Editing a minibinder against a Listeriaceae HD/PDEase domain protein

The target was an HD/PDEase domain-containing protein from Listeriaceae, possibly a single domain of it. The site was a helical surface toward its C-terminus, where a hydrophobic patch lay among acidic and amide side chains, next to the tail of the chain.

Target sequence: MDNQMLDKAKVYIQKKFADEKTGHDWYHIDRVYKMAVFLQSKEGGNLMLIKMAALFHDFADSKLNSDPTQAGQVMEDWFRSHGLTEDEVQNISSIIENVSFSHGKSKQAKLDVESKIVQDADRLDAIGAIGIARCFTYGGVKGRYIYNLKNMEGSSIQHFYDKLLLIKDKIQTDTARPIAHTRHEALVSFLNTLENECNIQF

Starting binder, 86 residues: MTFEDLRGLVARLPTRRERLRLLAEGAAEFERERRRALAQAEADDDEAAGAKAAPYYIRQIVKADILARQTLADPNGGRDDRRRRR

Predicted starting complex, target first:
């Protein structure tokens, strides 16, 4: 894998996500890519595997594809057609699978450092100011209430309590942990401000 | 004890300092309960019980934190017995 192939991958992913409006757009991928590169600089790991896994981590996501299995095959065919070896294809696909799996439940010998890095980079983008914006963007696309005091189930604010406020405790790299703490604080501060502005208590 | 129980107890205290102290004690108890529940789930090899306990106790802890912030910021010195509630 070289920088020329990496540049082709970026163009390909930018085209794939050009019209995505659910908060899983190219800019999300770009932020995850940049965060993953930063985490790698402190944590180690194979940089090109991390870069490729970050670029493709949403490629076959079931929220974005009607046929995730076919999308995964398209992704692997793209790798092969650009000269990646079967070992490289399997290594990248494994990292992506670990990122999409809740908590990386595979107990296979290693939760490798590359998987931890890309997973943490993706988790960090779900919290903080950008995570708040993404939460409501996605909720708007899905027709969710911001909040509903008669039934909070399915609301965007309930998603904070169901998922986002748990993320800091799932972070696996030492480098990501203080970043997650700061972004978690933004979530709590937002909820406090919202309760005050709206004169409500969730 | 739930967060709602804690909120009720805090509302009866007259000063900001007492309210903040009880909120800190309640949050610490929620954290101890969380640790106990997770340890019990691990001992029982009950992954589902662990997965339920974490969000439940995190919710209680975050709600207590938010109430503490609101108590600290209250221009009335933390008193939650405003006459308008009558």

The binder initially docked mainly through helix 3. Its P55, I58, R59, V62 and I66 covered the patch formed by target Y161, L165, L166 and L191, while its K63, R69 and Q70 made polar contacts. From helix 1, binder R7 reached target Q201.

All structures and binding outcomes here were computed, and none was measured. A script chose each round's edits and applied them to the parent, meaning the best design so far. Edits always refer to the binder.

1. P55S+K63Q changed helix 3, where the proline had rested on target L166 and the lysine had hydrogen-bonded to the backbone of target F202. The pair rendered the binder stickier in the prediction, and this variant became the parent. S55 now hydrogen-bonded to target Q158 and D162, and Q63 to target Y161 and E195, while binder R59 took over the F202 backbone. Both neutral polar side chains seemed to suit the rim of the patch, though neither was tested alone.

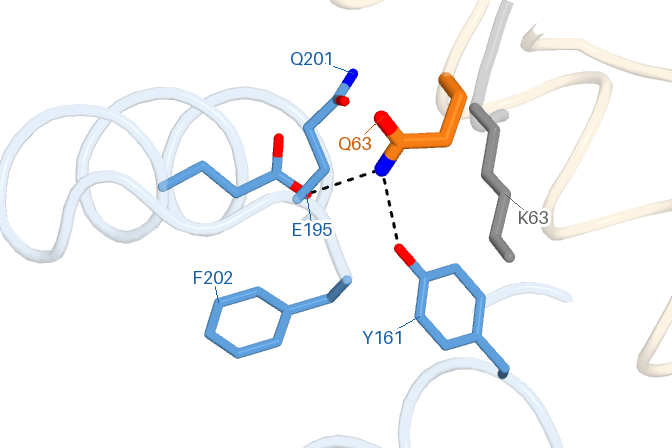
K63Q near target Y161, E195, Q201 and F202, with the old side chain gray, the new one orange and target residues blue. Only one of the repeated predictions is pictured each time, with dashes for its possible hydrogen bonds; a bond that most other predictions lack is treated as absent in the text.

2. R34H+I58R replaced a helix 2 arginine that formed a salt bridge with target D169 and an isoleucine lying against target Y161, L165 and L166. The edits made predicted binding much weaker, so the parent stayed. No reliable docking emerged. Pushing a charge into the hydrophobic patch was the likelier problem, although the lost bridge could have contributed.

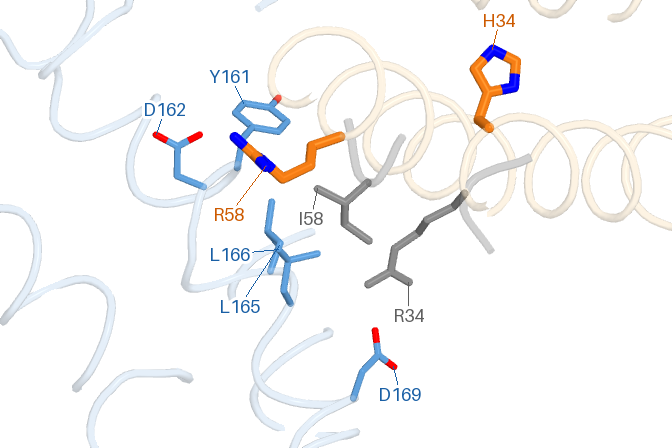
I58R and R34H with target Y161, L165, L166 and D169.

3. E47A+D65W+R69I altered helix 3. E47 had no lasting partner, while D65 and R69 both touched target V188 and sat near target E185, the former as a like charge and the latter in a salt bridge. Due to these edits, the modelled interaction was badly undermined. The binder could not be placed with confidence, perhaps because a bulky ring arrived just as the charge pair disappeared.

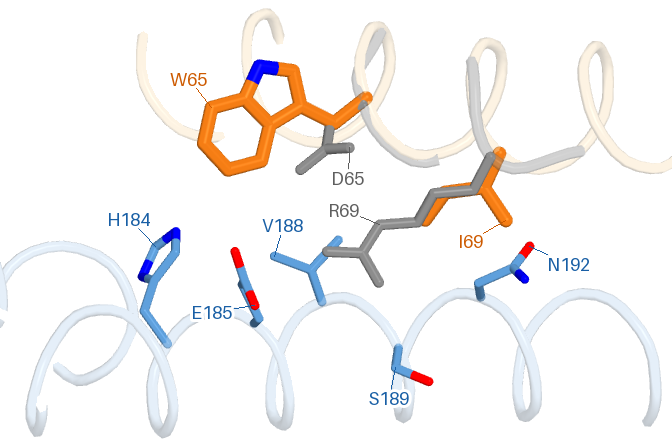
R69I and D65W with target H184, E185 and V188.

4. F3T+I66L+R69Q changed a helix 1 residue grazing target Q201, an isoleucine against target L191 and N192, and the arginine paired with target E185. With the binder so modified, its predicted affinity fell sharply. There was no trustworthy complex to inspect, but glutamine cannot form a salt bridge, and leucine's different branching may have fitted poorly.

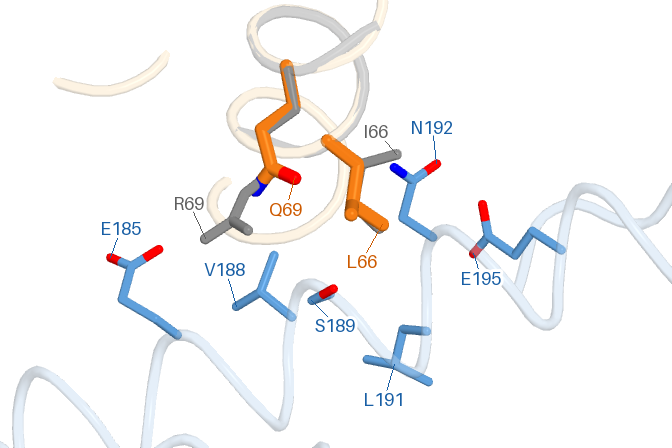
I66L and R69Q laid onto the parent's pose, near target E185, V188, L191 and N192.

5. R7K+Q70R+T71I replaced the hydrogen-bond partners of target Q201 and N192, respectively, and a threonine with no steady contact. This variant was a keeper, predicted to bind better, and became the parent. K7 still bonded to Q201, which binder F3, E4 and Q63 now engaged too. R70 held both the side chain and backbone of target N192, while I71 found no partner. Arginine's reach and a fuller grip on the tail plausibly helped, but the credit could not be divided.

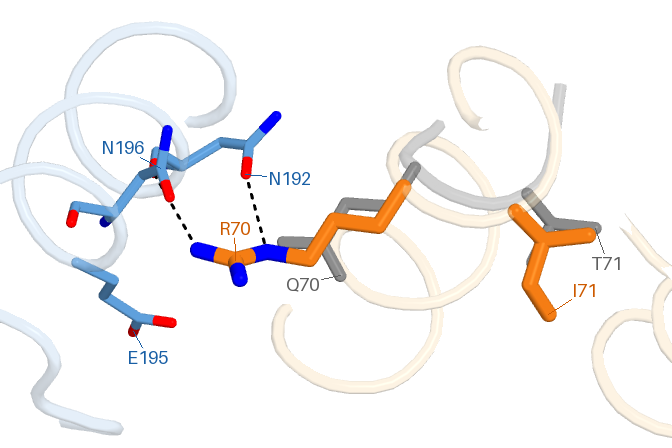
Q70R and T71I with target N192, E195 and N196.

6. R59H+I66T swapped out an arginine touching target Q158, Y161 and the F202 backbone, along with the isoleucine on target L191 and N192. Once these were in, the binder was expected to bind far more loosely. Its position became uncertain. Histidine may have been too short to span arginine's partners, and threonine offered less hydrophobic surface.

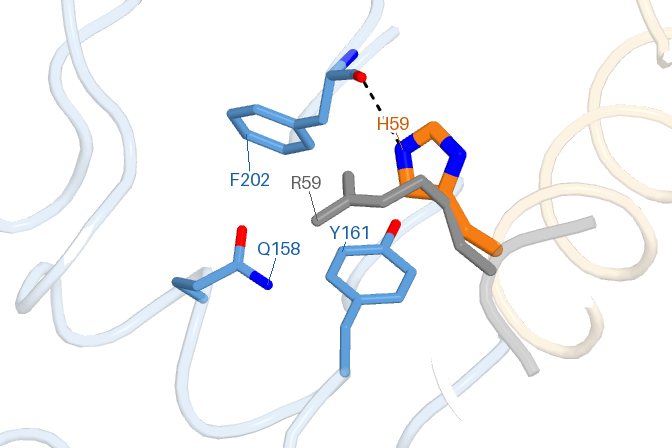
R59H with target Q158, Y161 and F202.

7. E47R+R59I reversed an unpartnered charge and replaced that same arginine beside target Y161. The pair left the binder about as sticky as before in the prediction, and the parent was retained. The pose changed, however: R47 formed a salt bridge with target D19, and I59 lay against the target's F59, A71 and V74. The tie therefore said little about whether isoleucine suited the original site.

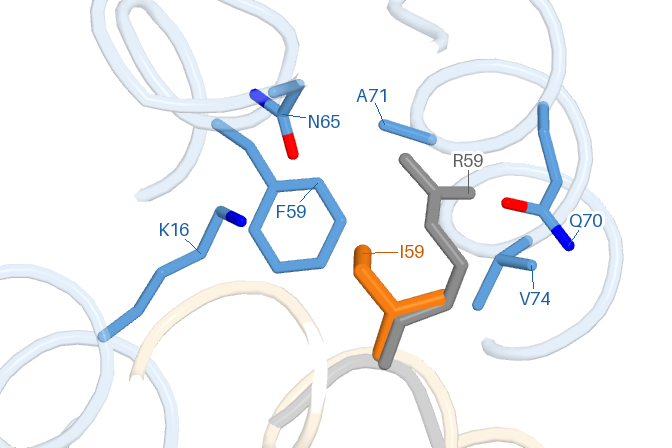
R59I near target F59, A71 and V74, with the old binder laid onto the new pose.

8. E47Q+I58L neutralized the free glutamate and exchanged the isoleucine on target Y161, L165 and L166 for its isomer. That made computed binding much weaker. Q47 only brushed target H103, G104 and K105. L58 kept the leucines but lost Y161, binder A54 left target L166, and binder S55 traded target D162 for the Y161 backbone. Moving the branch point may have shifted how the helix sat.

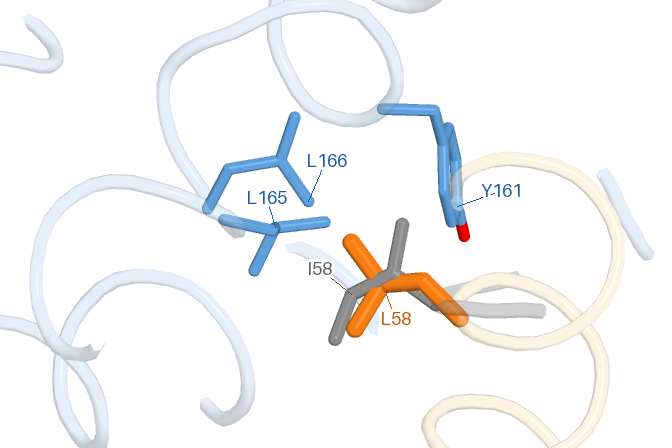
I58L with target Y161, L165 and L166.

9. E47A+S55G+Q63R changed the free glutamate, the serine bonded to target D162, and the glutamine touching target Y161, E195 and Q201. As a result, the predicted interaction was severely undermined. Neither A47 nor G55 held a contact, R63 turned to the backbone of target F202, and binder F3, E4 and K7 all released Q201. Giving up the polar contacts gained in round 1 probably explained much of the loss.

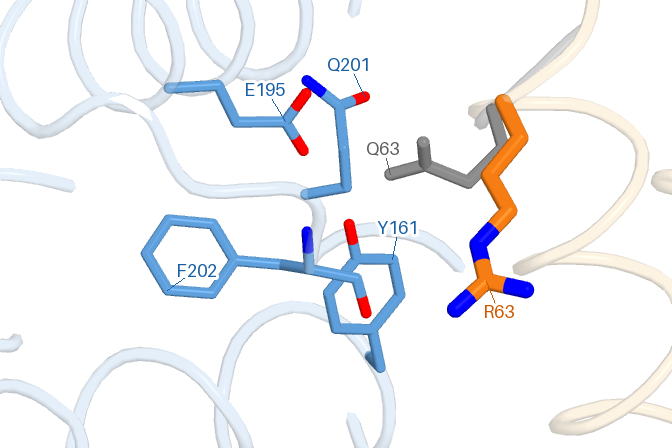
Q63R with target Y161, E195, Q201 and F202.

10. E4S+E47A+S55G removed the glutamate bonded to target Q201, the free glutamate, and the serine bonded to target D162. Modelled affinity fell steeply. S4 and A47 had no stable partners, and G55 merely skimmed target Y161 and L166. Binder F3 and K7 lost Q201, and I58 lost Y161. As in round 9, glycine was a reasonable suspect, since it lacks the hydroxyl and tends to loosen helices.

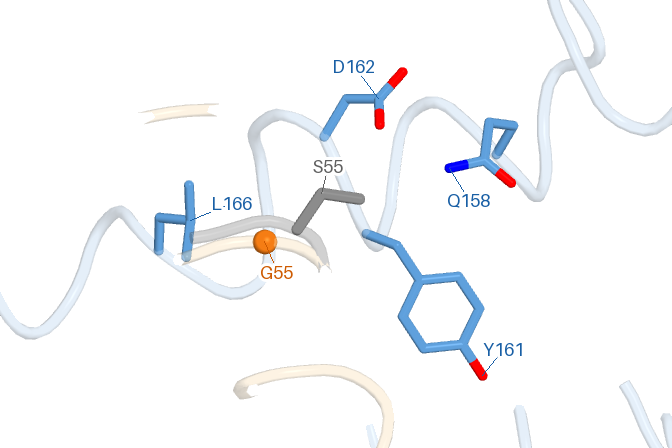
S55G with target Q158, Y161, D162 and L166.

11. E4D+I58S+R69K shortened the residues contacting target Q201, the hydrophobic patch and target E185, respectively. This variant was one to drop, predicted to bind worse. D4 kept its hydrogen bond, and K69 kept both the salt bridge and the contact with target V188, but S58 scarcely reached target Y161, L165 and L166. Lost hydrophobic packing was the simplest explanation.

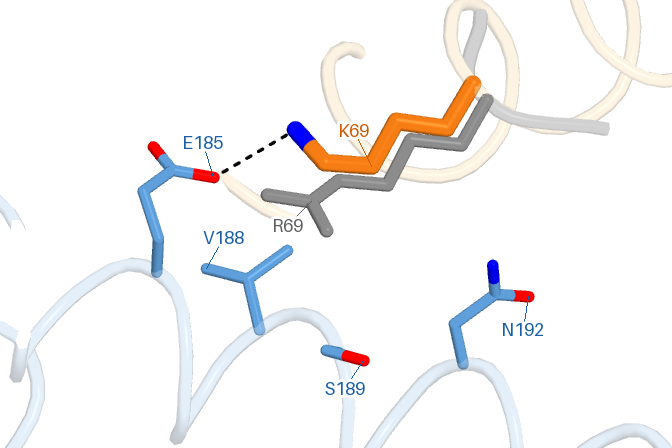
R69K with target E185, V188, S189 and N192.

12. F3V+I58F took an aromatic ring away from target Q201 and put one where isoleucine met target Y161, L165 and L166. With both in place, the binder was predicted to bind much more loosely. No convincing arrangement was found. Phenylalanine may have been too bulky at 58, though the smaller residue at 3 could also have mattered.

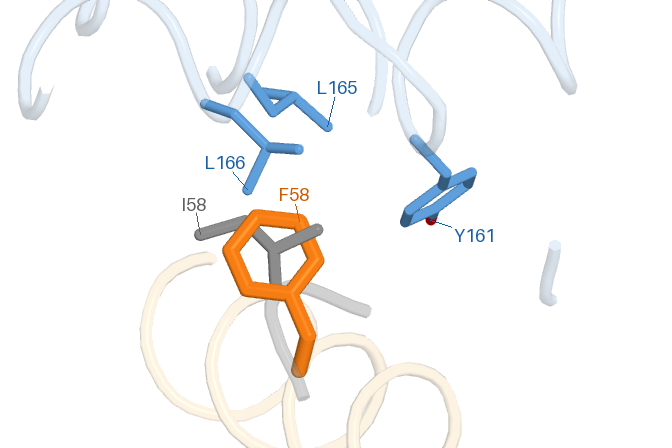
I58F with target Y161, L165 and L166.

13. F3L+I58L put leucine at those same positions, facing target Q201 and the hydrophobic patch. The pair rendered the modelled binder far less sticky. L3 hardly reached Q201, and binder E4 lost its bond there. L58 retained all of isoleucine's partners, yet binder A54 and S55 again let go of target L166 and D162. That echo of round 8 suggested that leucine disturbed the neighboring helical turn.

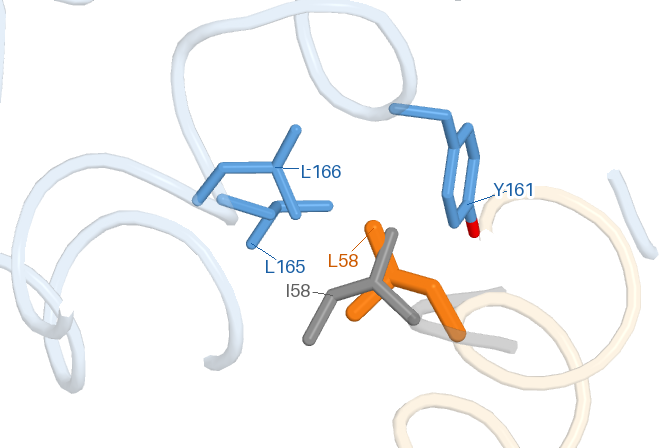
I58L beside target Y161, L165 and L166.

14. S55N+D65E lengthened the serine bonded to target D162 and the aspartate close to target E185. These edits made predicted binding much weaker. N55 still bonded to D162, and E65 gained a hydrogen bond to target H184 and packing against V188, so the local contacts did not explain the result. Elsewhere, binder F3 and K7 lost target Q201 and A54 lost target L166, possibly reflecting a shift of the whole binder.

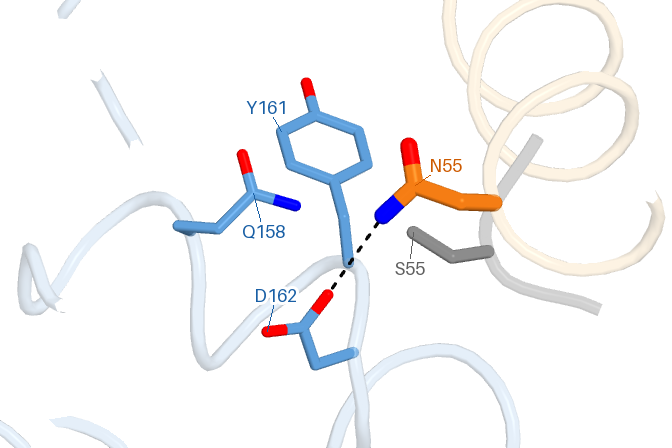
S55N with target Q158, Y161 and D162.

15. E47L+R70K changed the free glutamate and the arginine holding target N192. The computed interaction was essentially undisturbed, and the parent stayed. L47 grazed target G104, K70 hydrogen-bonded to target N192 and N196, and binder I66 picked up target E195. Another long, positive hydrogen-bond donor apparently served about as well at 70.

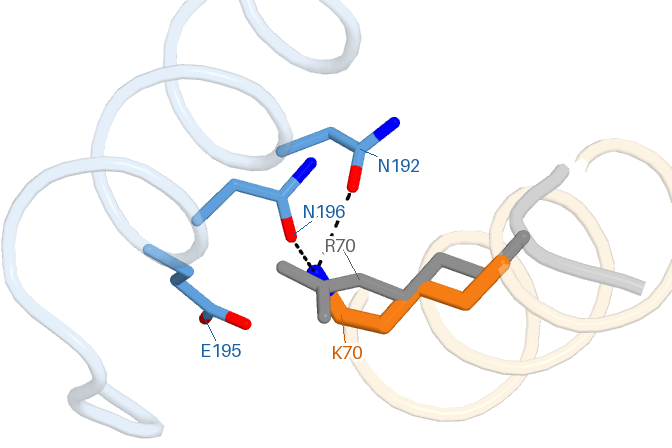
R70K with target N192, E195 and N196.

16. R34Q+E47P replaced the arginine paired with target D169 and the free glutamate early in helix 3. Once these were adopted, the binder was predicted to bind more tightly, giving a new parent. Q34 only brushed target L166 and P47 had no steady partner, so the contacts did not account for the gain. The D169 salt bridge was evidently dispensable in this combination.

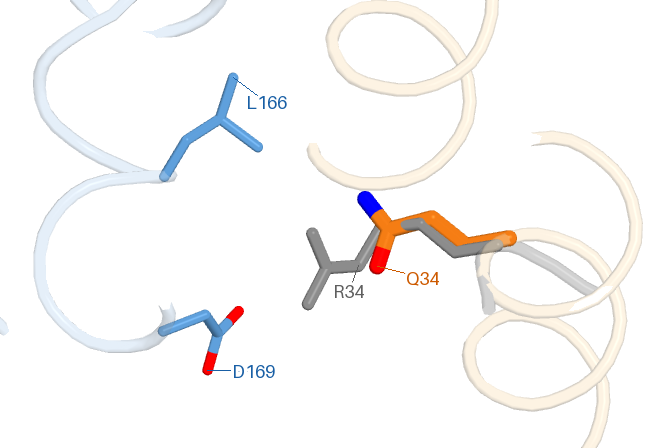
R34Q with target L166 and D169.

17. R59Q+Q63H changed the arginine on target Y161 and the F202 backbone, and the glutamine bonded to target Y161 and E195. The pair rendered the binder less sticky in the prediction and was not kept. Q59 preserved arginine's contacts. H63 still lay against target Q201 but lacked glutamine's hydrogen bonds, and binder K7 lost its bond to Q201. This pointed toward position 63, although removing a positive charge at 59 might also have hurt.

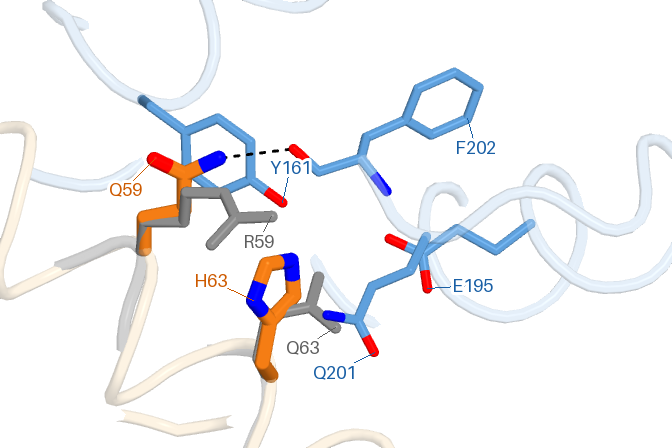
Q63H and R59Q with target Y161, E195, Q201 and F202.

18. R59M+R70F put hydrophobic residues in place of the arginine on target Y161 and F202 and the arginine that bonded to target N192 and formed a salt bridge with E195. The edits made predicted binding much weaker, and the parent stood. No dependable pose resulted, plausibly because neither new side chain could reproduce those polar bonds.

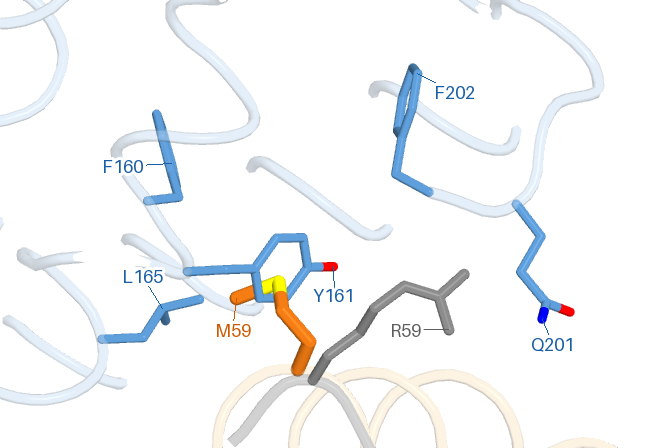
R59M laid onto the parent's pose, near target Y161, L165, Q201 and F202.

The best design was the one from round 16, carrying R7K+R34Q+E47P+P55S+K63Q+Q70R+T71I. It was predicted to bind far better than the start, with a confidently modelled interface.

Final sequence: MTFEDLKGLVARLPTRRERLRLLAEGAAEFEREQRRALAQAEADDDPAAGAKAASYYIRQIVQADILARRILADPNGGRDDRRRRR

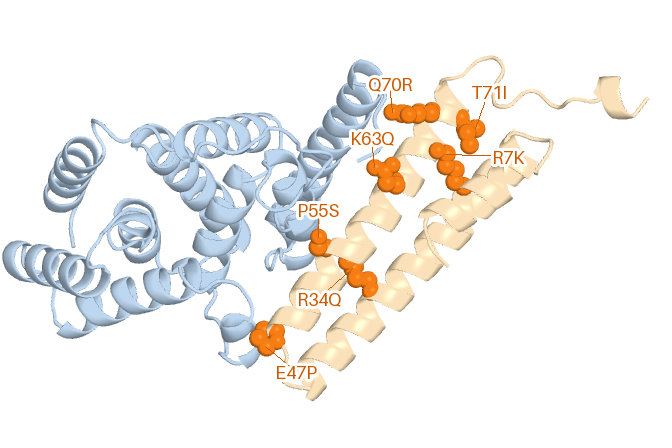
The whole final complex, with the target pale blue, the binder pale orange and side chains that differ from the start as orange spheres.

The predictions favored a helix presenting compact, beta-branched hydrophobic residues to the target's patch: binder I58 on Y161, L165 and L166, binder V62 on Y161, L165 and V188, and binder I66 on L191 and N192, with A54 at the edge. Position 58 looked especially selective, since variants with arginine, leucine, serine or phenylalanine there all fared worse. Every round combined edits, so such single-position preferences remained inferences.

Around that core, they favored a small hydroxyl at binder 55 for target Q158 and D162, and glutamine at 63 for target Y161 and E195. Long positive side chains suited binder 59, by target Y161 and the F202 backbone; binder 69, by target E185; and binder 70, by target N192, where lysine seemed comparable to arginine. Binder F3, E4 and K7 gathered around target Q201, and losing those contacts repeatedly accompanied weaker predicted binding.

The combinations to avoid were those that reshaped the isoleucines at 58 or 66, put glycine or asparagine at 55, replaced glutamine at 63, or removed the positive charge at 69 or 70.